Mutating a nanobody against a bacterial DUF3489 domain-containing protein

The target is a bacterial DUF3489 domain-containing protein, or possibly one domain of it: MASEKIEVENVNHPGKTNRVDAAKYRAARAAMLKLLPKKAPGMTQHEMMVAMRDALPESLFPGTTTSWWMKTVQLDLEAKGLVVREATKPLRWRKK

The starting nanobody, numbered sequentially along the chain like the target, is: EVQLVESGGGLVQPGGSLRLSCAASGFTLSSYGMSWVRQAPGKGLEWIGRIRVLGDLEYNPSLESLVTISRDNSKNTLYLQMNSLRAEDTATYYCARGNGRPRPGDPLSGLYVWGQGTTVTVSS

Predicted starting complex, target first:
């Protein structure tokens, strides 16, 4: 059935928002904030993806949808200053 | 190189206890769900349990009262504590790294990185 939507930002596209499923966004956001360390340098994109696939419930994130939601939440939280990108090789993310 | 090395196996009498270790190298253990699996001689693989990335524990219900899984992230090491061991617990014990959550009802799914195993023999 139709579900509540929430606006998300993207740090790579300032001023633009998308509307996404609120229940999925909230679940992915909570998991990401539990997984990311505050201490630099943080986690790579691959490490976050695998960890998020372990942490998120199948019922809300069937199949391979986790990577899209991980990136959606990561870009939104980065735009909002809650997640920080570290200039390592490869890039790493941590929470502020 | 990604590697898992189990240790701590050996001969133990019925009723005894044993702690197995799984040393991980080439990756950060706490970033992955990790499983213990065993294989008795002439039998198939039996999933024992796993520790999820966020720390939650899941066990095979038939083994839950006999085993405890833990990890020490500072040592990059996974542990399996076994108590009240029986002859049917004789097996090779493996640790394995998950690739996200397993499929429902298939706890062995997604286990692509395995150690070589450590053998436990329970004999009177």
């Amino acid at each position: 059935m139709a579900s509540e939507k929430i606006e998300v930002e993207n740090v790579n596209h300032p001023g633009k928002t998308n509307r996404v499923d609120a229940a999925k966004y909230r679940a992915a956001r909570a998991a990401m904030l539990k997984l990311l360390p505050k201490k630099a340098p943080g986690m790579t994109q691959h490490e976050m993806m695998v960890a998020m696939r372990d942490a998120l419930p199948e019922s809300l994130f069937p199949g391979t949808t986790t990577s899209w939601w991980m990136k959606t939440v990561q870009l939104d939280l980065e735009a909002k200053g809650l997640v920080v990108r570290e200039a390592t090789k490869p890039l790493r993310w941590r929470k502020k | 190189e990604v590697q898992l090395v189990e240790s701590g196996g050996g001969l133990v009498q019925p009723g005894g206890s044993l702690r197995l270790s799984c040393a991980a190298s080439g990756f950060t253990l706490s970033s992955y769900g990790m499983s213990w699996v065993r294989q008795a001689p002439g039998k198939g693989l039996e999933w024992i349990g796993r520790i999820r990335v966020l720390g939650d524990l899941e066990y095979n219900p038939s083994l839950e009262s006999l085993v405890t899984i833990s990890r020490d992230n500072s040592k990059n090491t996974l542990y399996l504590q076994m108590n009240s061991l029986r002859a049917e617990d004789t097996a090779t014990y493996y640790c394995a790294r998950g690739n996200g959550r397993p499929r429902p009802g298939d706890p062995l799914s997604g286990l692509y990185v395995w150690g070589q195993g450590t053998t436990v023999t329970v004999s009177s």

Nothing here is measured by experiment; all structures and binding effects are computed predictions.

The first mutant is R101G. Binder R101, in CDR3, hydrogen-bonds to the backbone of target R53, L56 and F61, and lies against target E58, forming a salt bridge. For this mutant, we'd expect weaker binding than for the incumbent, the best design so far, here the starting nanobody. Glycine only grazes target R53 and D54, presumably because it has no side chain to reach farther.

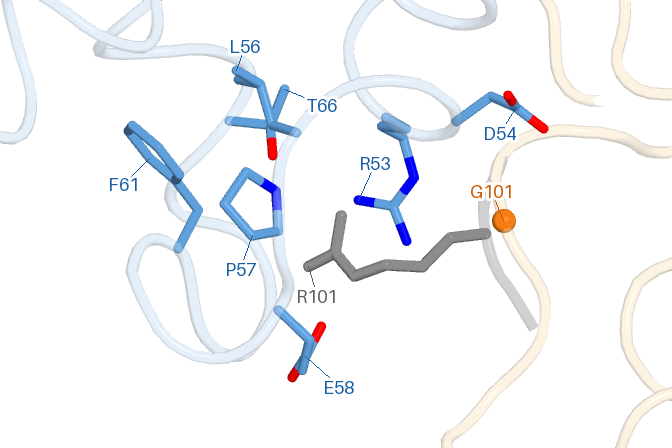
R101G is shown with the old side chain in gray, the new residue in orange and target residues, including R53, L56, E58 and F61, in blue. Each close-up shows one of several predicted models, with close polar atoms joined by dashes; the text follows the consensus of the predictions, so the two can differ.

R101S replaces the same arginine with a small polar residue, and affinity will probably decrease. Serine hydrogen-bonds to the backbone of target R53 and D54, but binder R52 and N99 lose their bonds to target A55 and R53, respectively. A short hydroxyl apparently cannot replace arginine's reach and charge.

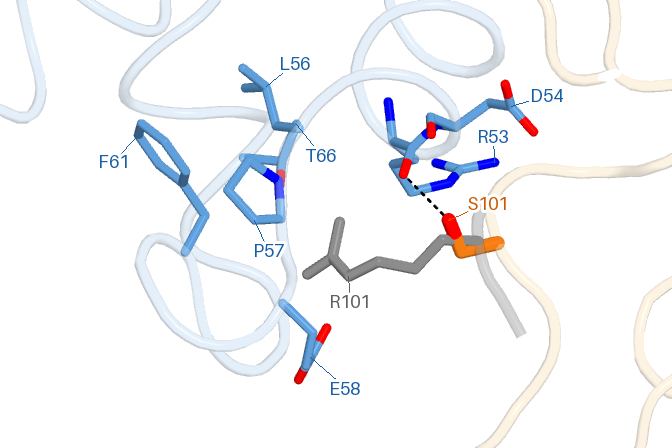
R101S is shown with target R53, D54 and E58.

L54K changes a CDR2 leucine that rests against target K34, L35 and A55, all in helices. The binder's predicted hold is far weaker. No reliable bound arrangement emerges; a likely cause is placing a positive charge on a largely nonpolar patch beside the target's own lysine.

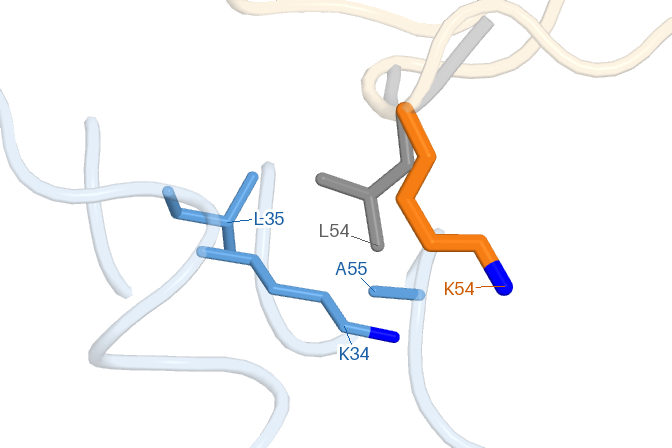
L54K is overlaid on the incumbent's pose, with target K34, L35 and A55.

R50K+G100N changes a CDR2 arginine that forms a salt bridge with target D54 and a CDR3 glycine that brushes target V50, R53 and D54. In predicted binding, this is a step backward. Lysine keeps the bridge, asparagine hydrogen-bonds to target R53, and binder R52 settles against target D54, while binder R101 loses its backbone-to-backbone bond with target R53. Added contacts need not mean improvement, though this pair alone cannot show which mutation is responsible.

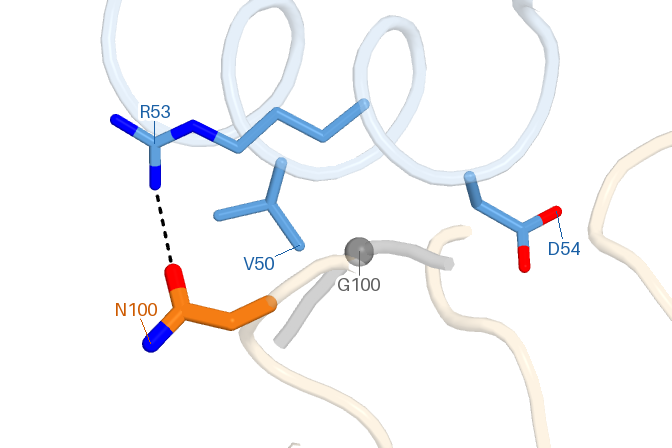
G100N is shown with target V50, R53 and D54.

V53Y+R101L alters R101 together with a CDR2 valine that nestles against target L35, A51, D54 and A55 and bonds to D54 through its backbone. We'd expect binding to be much weaker than the incumbent's. The mutant cannot be placed with confidence. Tyrosine may crowd the valine's site and leucine lacks arginine's polar groups, but their effects cannot be separated.

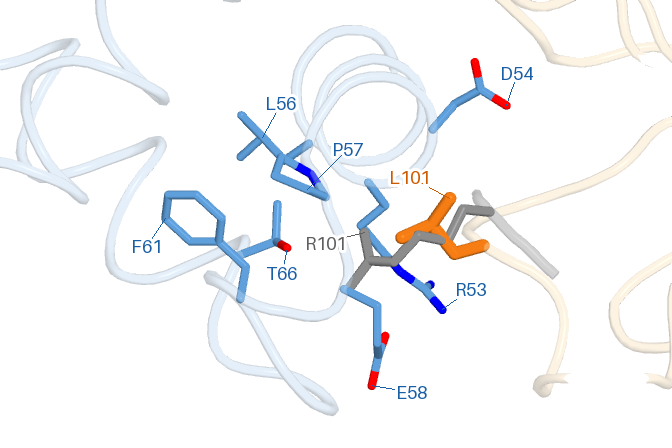
R101L is overlaid on the incumbent's pose, with target R53, L56 and E58.

R101P puts proline where arginine bonds to the target through both backbone and side chain. Affinity will probably fall sharply. Proline leans on target R53, and binder R52 loses its bond to target A55. Proline cannot donate a hydrogen bond, and its ring may also distort the loop.

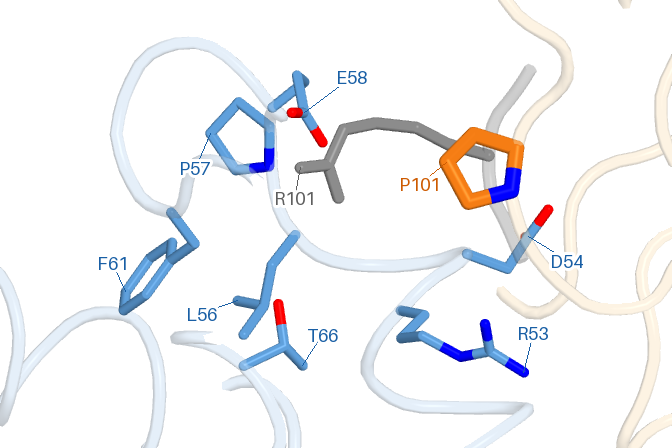
R101P is shown with target R53, L56 and E58.

L54I+R101T replaces the leucine on target K34, L35 and A55 and the arginine paired with target E58. The modelled hold is much weaker. There is no dependable pose to interpret; both new side chains branch close to the backbone and may fit poorly.

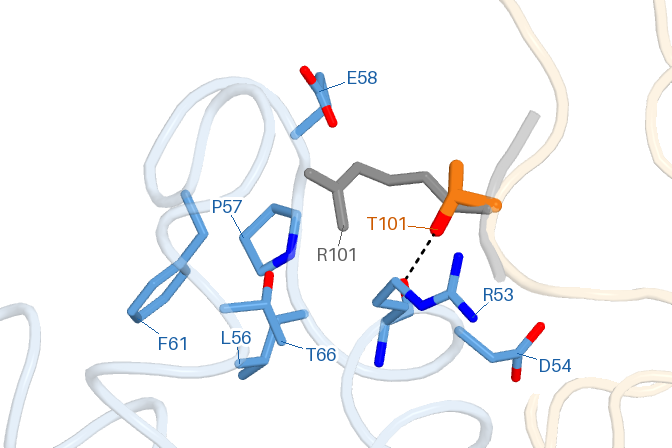
R101T is shown with target R53, E58 and F61.

R101N swaps the arginine spanning target R53, L56, E58 and F61 for a shorter, neutral amide. In computed binding, it is a step down from the incumbent. The backbone-to-backbone bond with target R53 survives, but the farther contacts vanish, as does binder R52's bond to target A55. This suggests that the arginine's value lies mainly in its side chain.

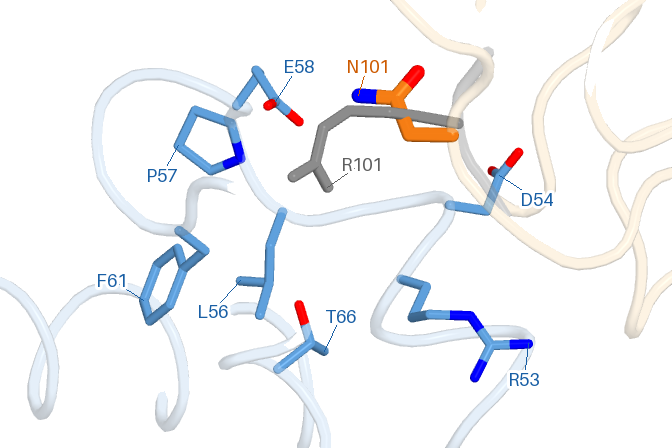
R101N is shown with target R53, L56, E58 and F61.

S31G+Y112D changes a CDR1 serine that skims target M43 and A51 and a CDR3 tyrosine with no lasting target contact. We'd expect stronger binding, and this mutant becomes the incumbent. Glycine just brushes target A51, and aspartate makes no consistent contact. The contacts do not explain the gain, and neither mutation can be credited alone.

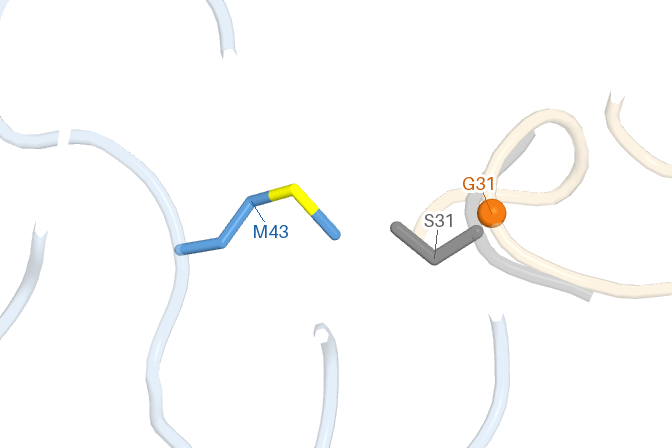
S31G is shown with target M43.

R50K, now by itself, changes the arginine that bridges to target D54. Affinity will probably stay about the same, so the incumbent stands. Lysine preserves the salt bridge, although binder N99's hydrogen bond and R101's backbone-to-backbone bond to target R53 disappear. Either positive residue seems adequate here, which points to G100N as the likelier liability in the earlier pair, albeit on a different background.

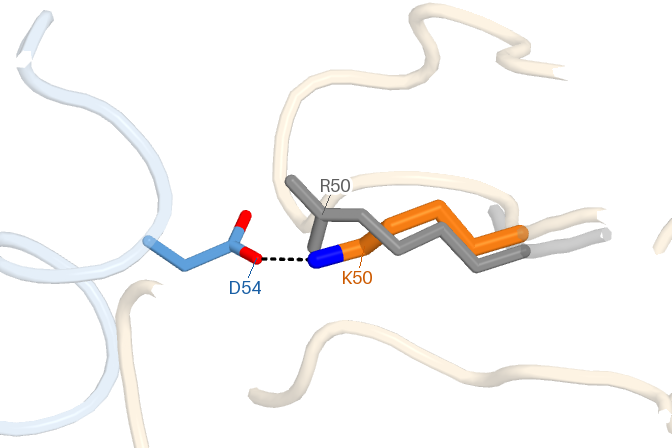
R50K is shown with target D54.

L54N+R101S puts small polar residues in place of the leucine on the target's K34, L35 and A55 patch and the arginine reaching target E58. The predicted hold is far weaker. No convincing complex forms, plausibly because nonpolar packing and a salt bridge are removed together.

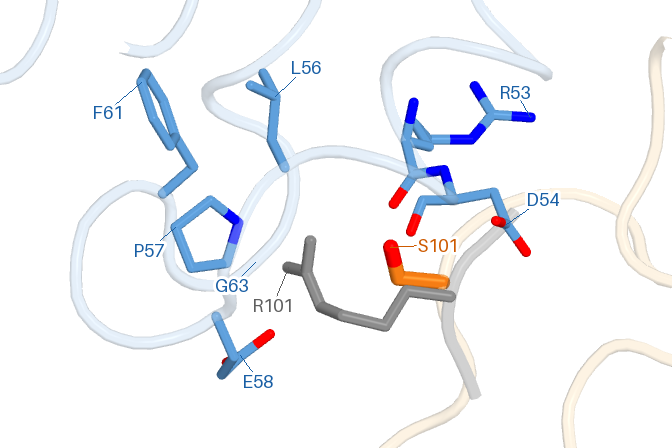
R101S is overlaid on the incumbent's pose, with target R53, E58 and F61.

G33D changes a CDR1 glycine lying at the edge of contact with target D54. For predicted binding, this is a large step backward. The pose is uncertain, but aspartate would add both bulk and negative charge beside a target carboxylate, so crowding or repulsion is a reasonable guess.

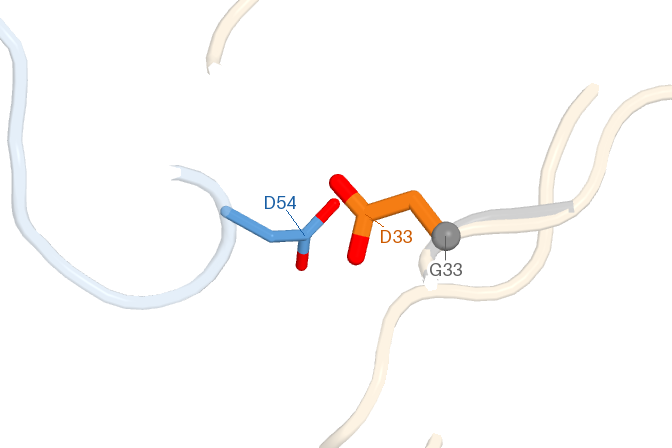
G33D is overlaid on the incumbent's pose, with target D54.

R101F trades the arginine's hydrogen-bonding, charged tip near target E58 for an aromatic ring. We'd expect much weaker binding than the incumbent's. Phenylalanine rests on target R53, while binder R50 loses its bridge to target D54 and binder N99 its bond to target R53. Size alone seems no substitute for arginine, and the ring may unsettle neighboring contacts.

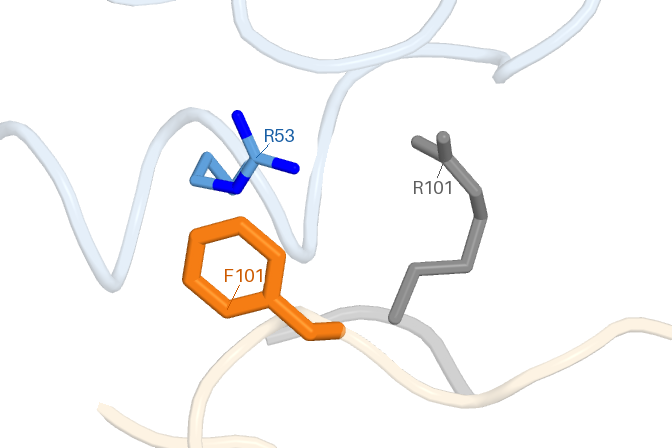
R101F is shown with target R53, the old binder overlaid on the new pose.

G100Q adds a side chain to the CDR3 glycine that skirts target V50, R53 and D54. Affinity will probably decrease. Glutamine lies against target R53, but binder N99 loses its hydrogen bond to that residue. As with G100N, the loop may need glycine's small size or flexibility to position its neighbors.

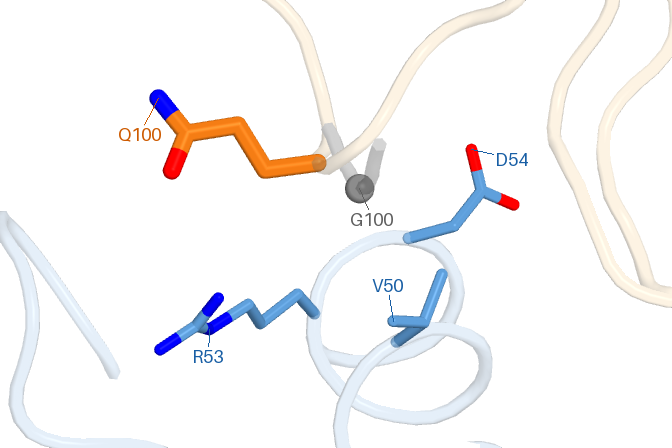
G100Q is shown with target V50, R53 and D54.

G31F changes the glycine introduced in CDR1, which scarcely reaches target A51. The binder's predicted hold is stronger, and this mutant becomes the incumbent. Phenylalanine packs against target P37 and M43, both loop residues, and helical E47. Covering this largely nonpolar surface seems to outweigh the loss of binder R101's bond to target F61 and its backbone-to-backbone bond with target R53.

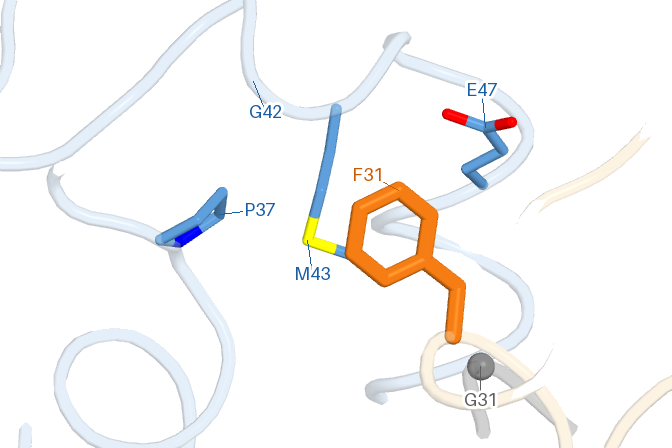
G31F is shown with target P37, G42, M43 and E47.

L54V shortens the leucine that spans target K34, L35 and A55. In modelled binding, it is a step back from the incumbent. Valine packs only against target K34, and binder F31 loses its packing on target P37, though binder R52 gains a bond to the backbone of target A55. Being nonpolar is apparently not enough without leucine's length.

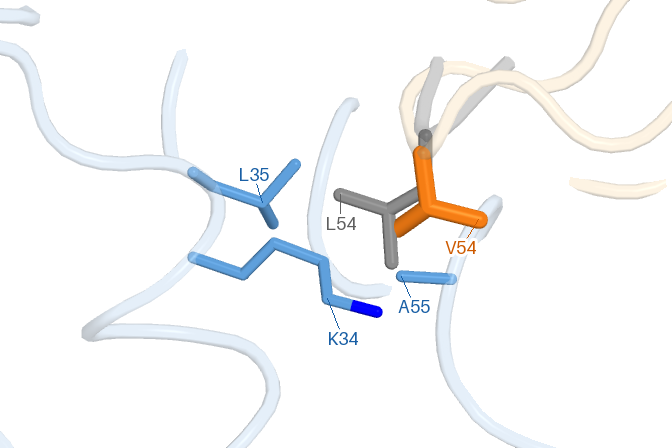
L54V is shown with target K34, L35 and A55.

L54N+R101S is now made with F31 present, replacing that same leucine and an arginine that contacts target R53, L56 and E58. We'd expect far weaker binding than the incumbent's. Asparagine merely grazes target D54, and serine target R53 and D54. Binder R52 also loses a salt bridge to target D54, and binder V53 its packing on target A55. The aromatic ring in CDR1 seems unable to make up for these losses.

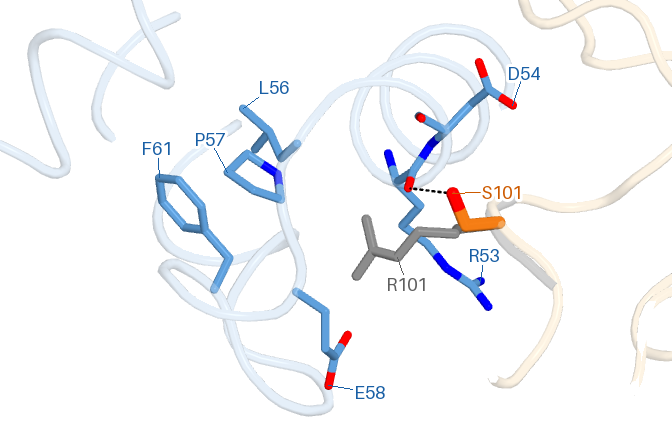
R101S is shown with target R53, D54, L56 and E58.

The best design overall carries S31G+Y112D followed by G31F, a net change of S31F+Y112D. It has a confidently modelled interface and is predicted to bind far better than the start: EVQLVESGGGLVQPGGSLRLSCAASGFTLSFYGMSWVRQAPGKGLEWIGRIRVLGDLEYNPSLESLVTISRDNSKNTLYLQMNSLRAEDTATYYCARGNGRPRPGDPLSGLDVWGQGTTVTVSS

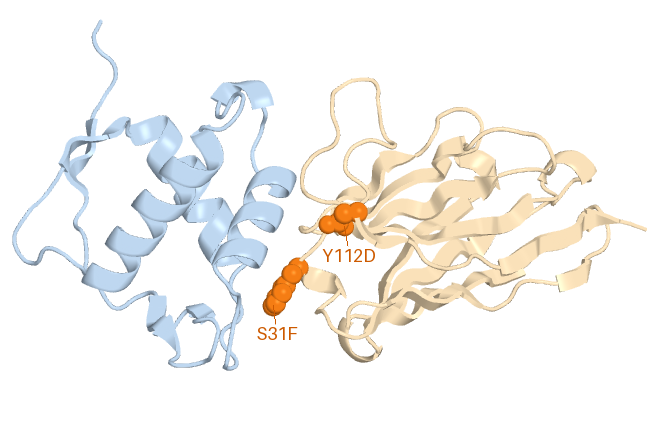
The final complex shows the target in pale blue and the binder in pale orange, with the side chains of S31F and Y112D as orange spheres.

The predictions favor a binder that combines nonpolar packing with positive charges facing the target's acidic residues. In CDR1, they favor phenylalanine at 31 against target P37, M43 and E47, alongside binder Y32 on target E47 and V50. In CDR2, binder V53 covers target L35, A51, D54 and A55, and position 54 does best with a leucine long enough to span target K34, L35 and A55. Target D54 pairs with binder R50 and R52, with lysine tolerated at 50. In CDR3, N99 bonds through its backbone to target R53, and arginine at 101, which reaches target E58 and the nearby backbone, beats every replacement tried. Binder D112 is retained, though its own contribution is unknown.

The predictions argue against replacing R101, shortening L54 or making it polar, placing an acid at binder position 33, and, less firmly, enlarging G100.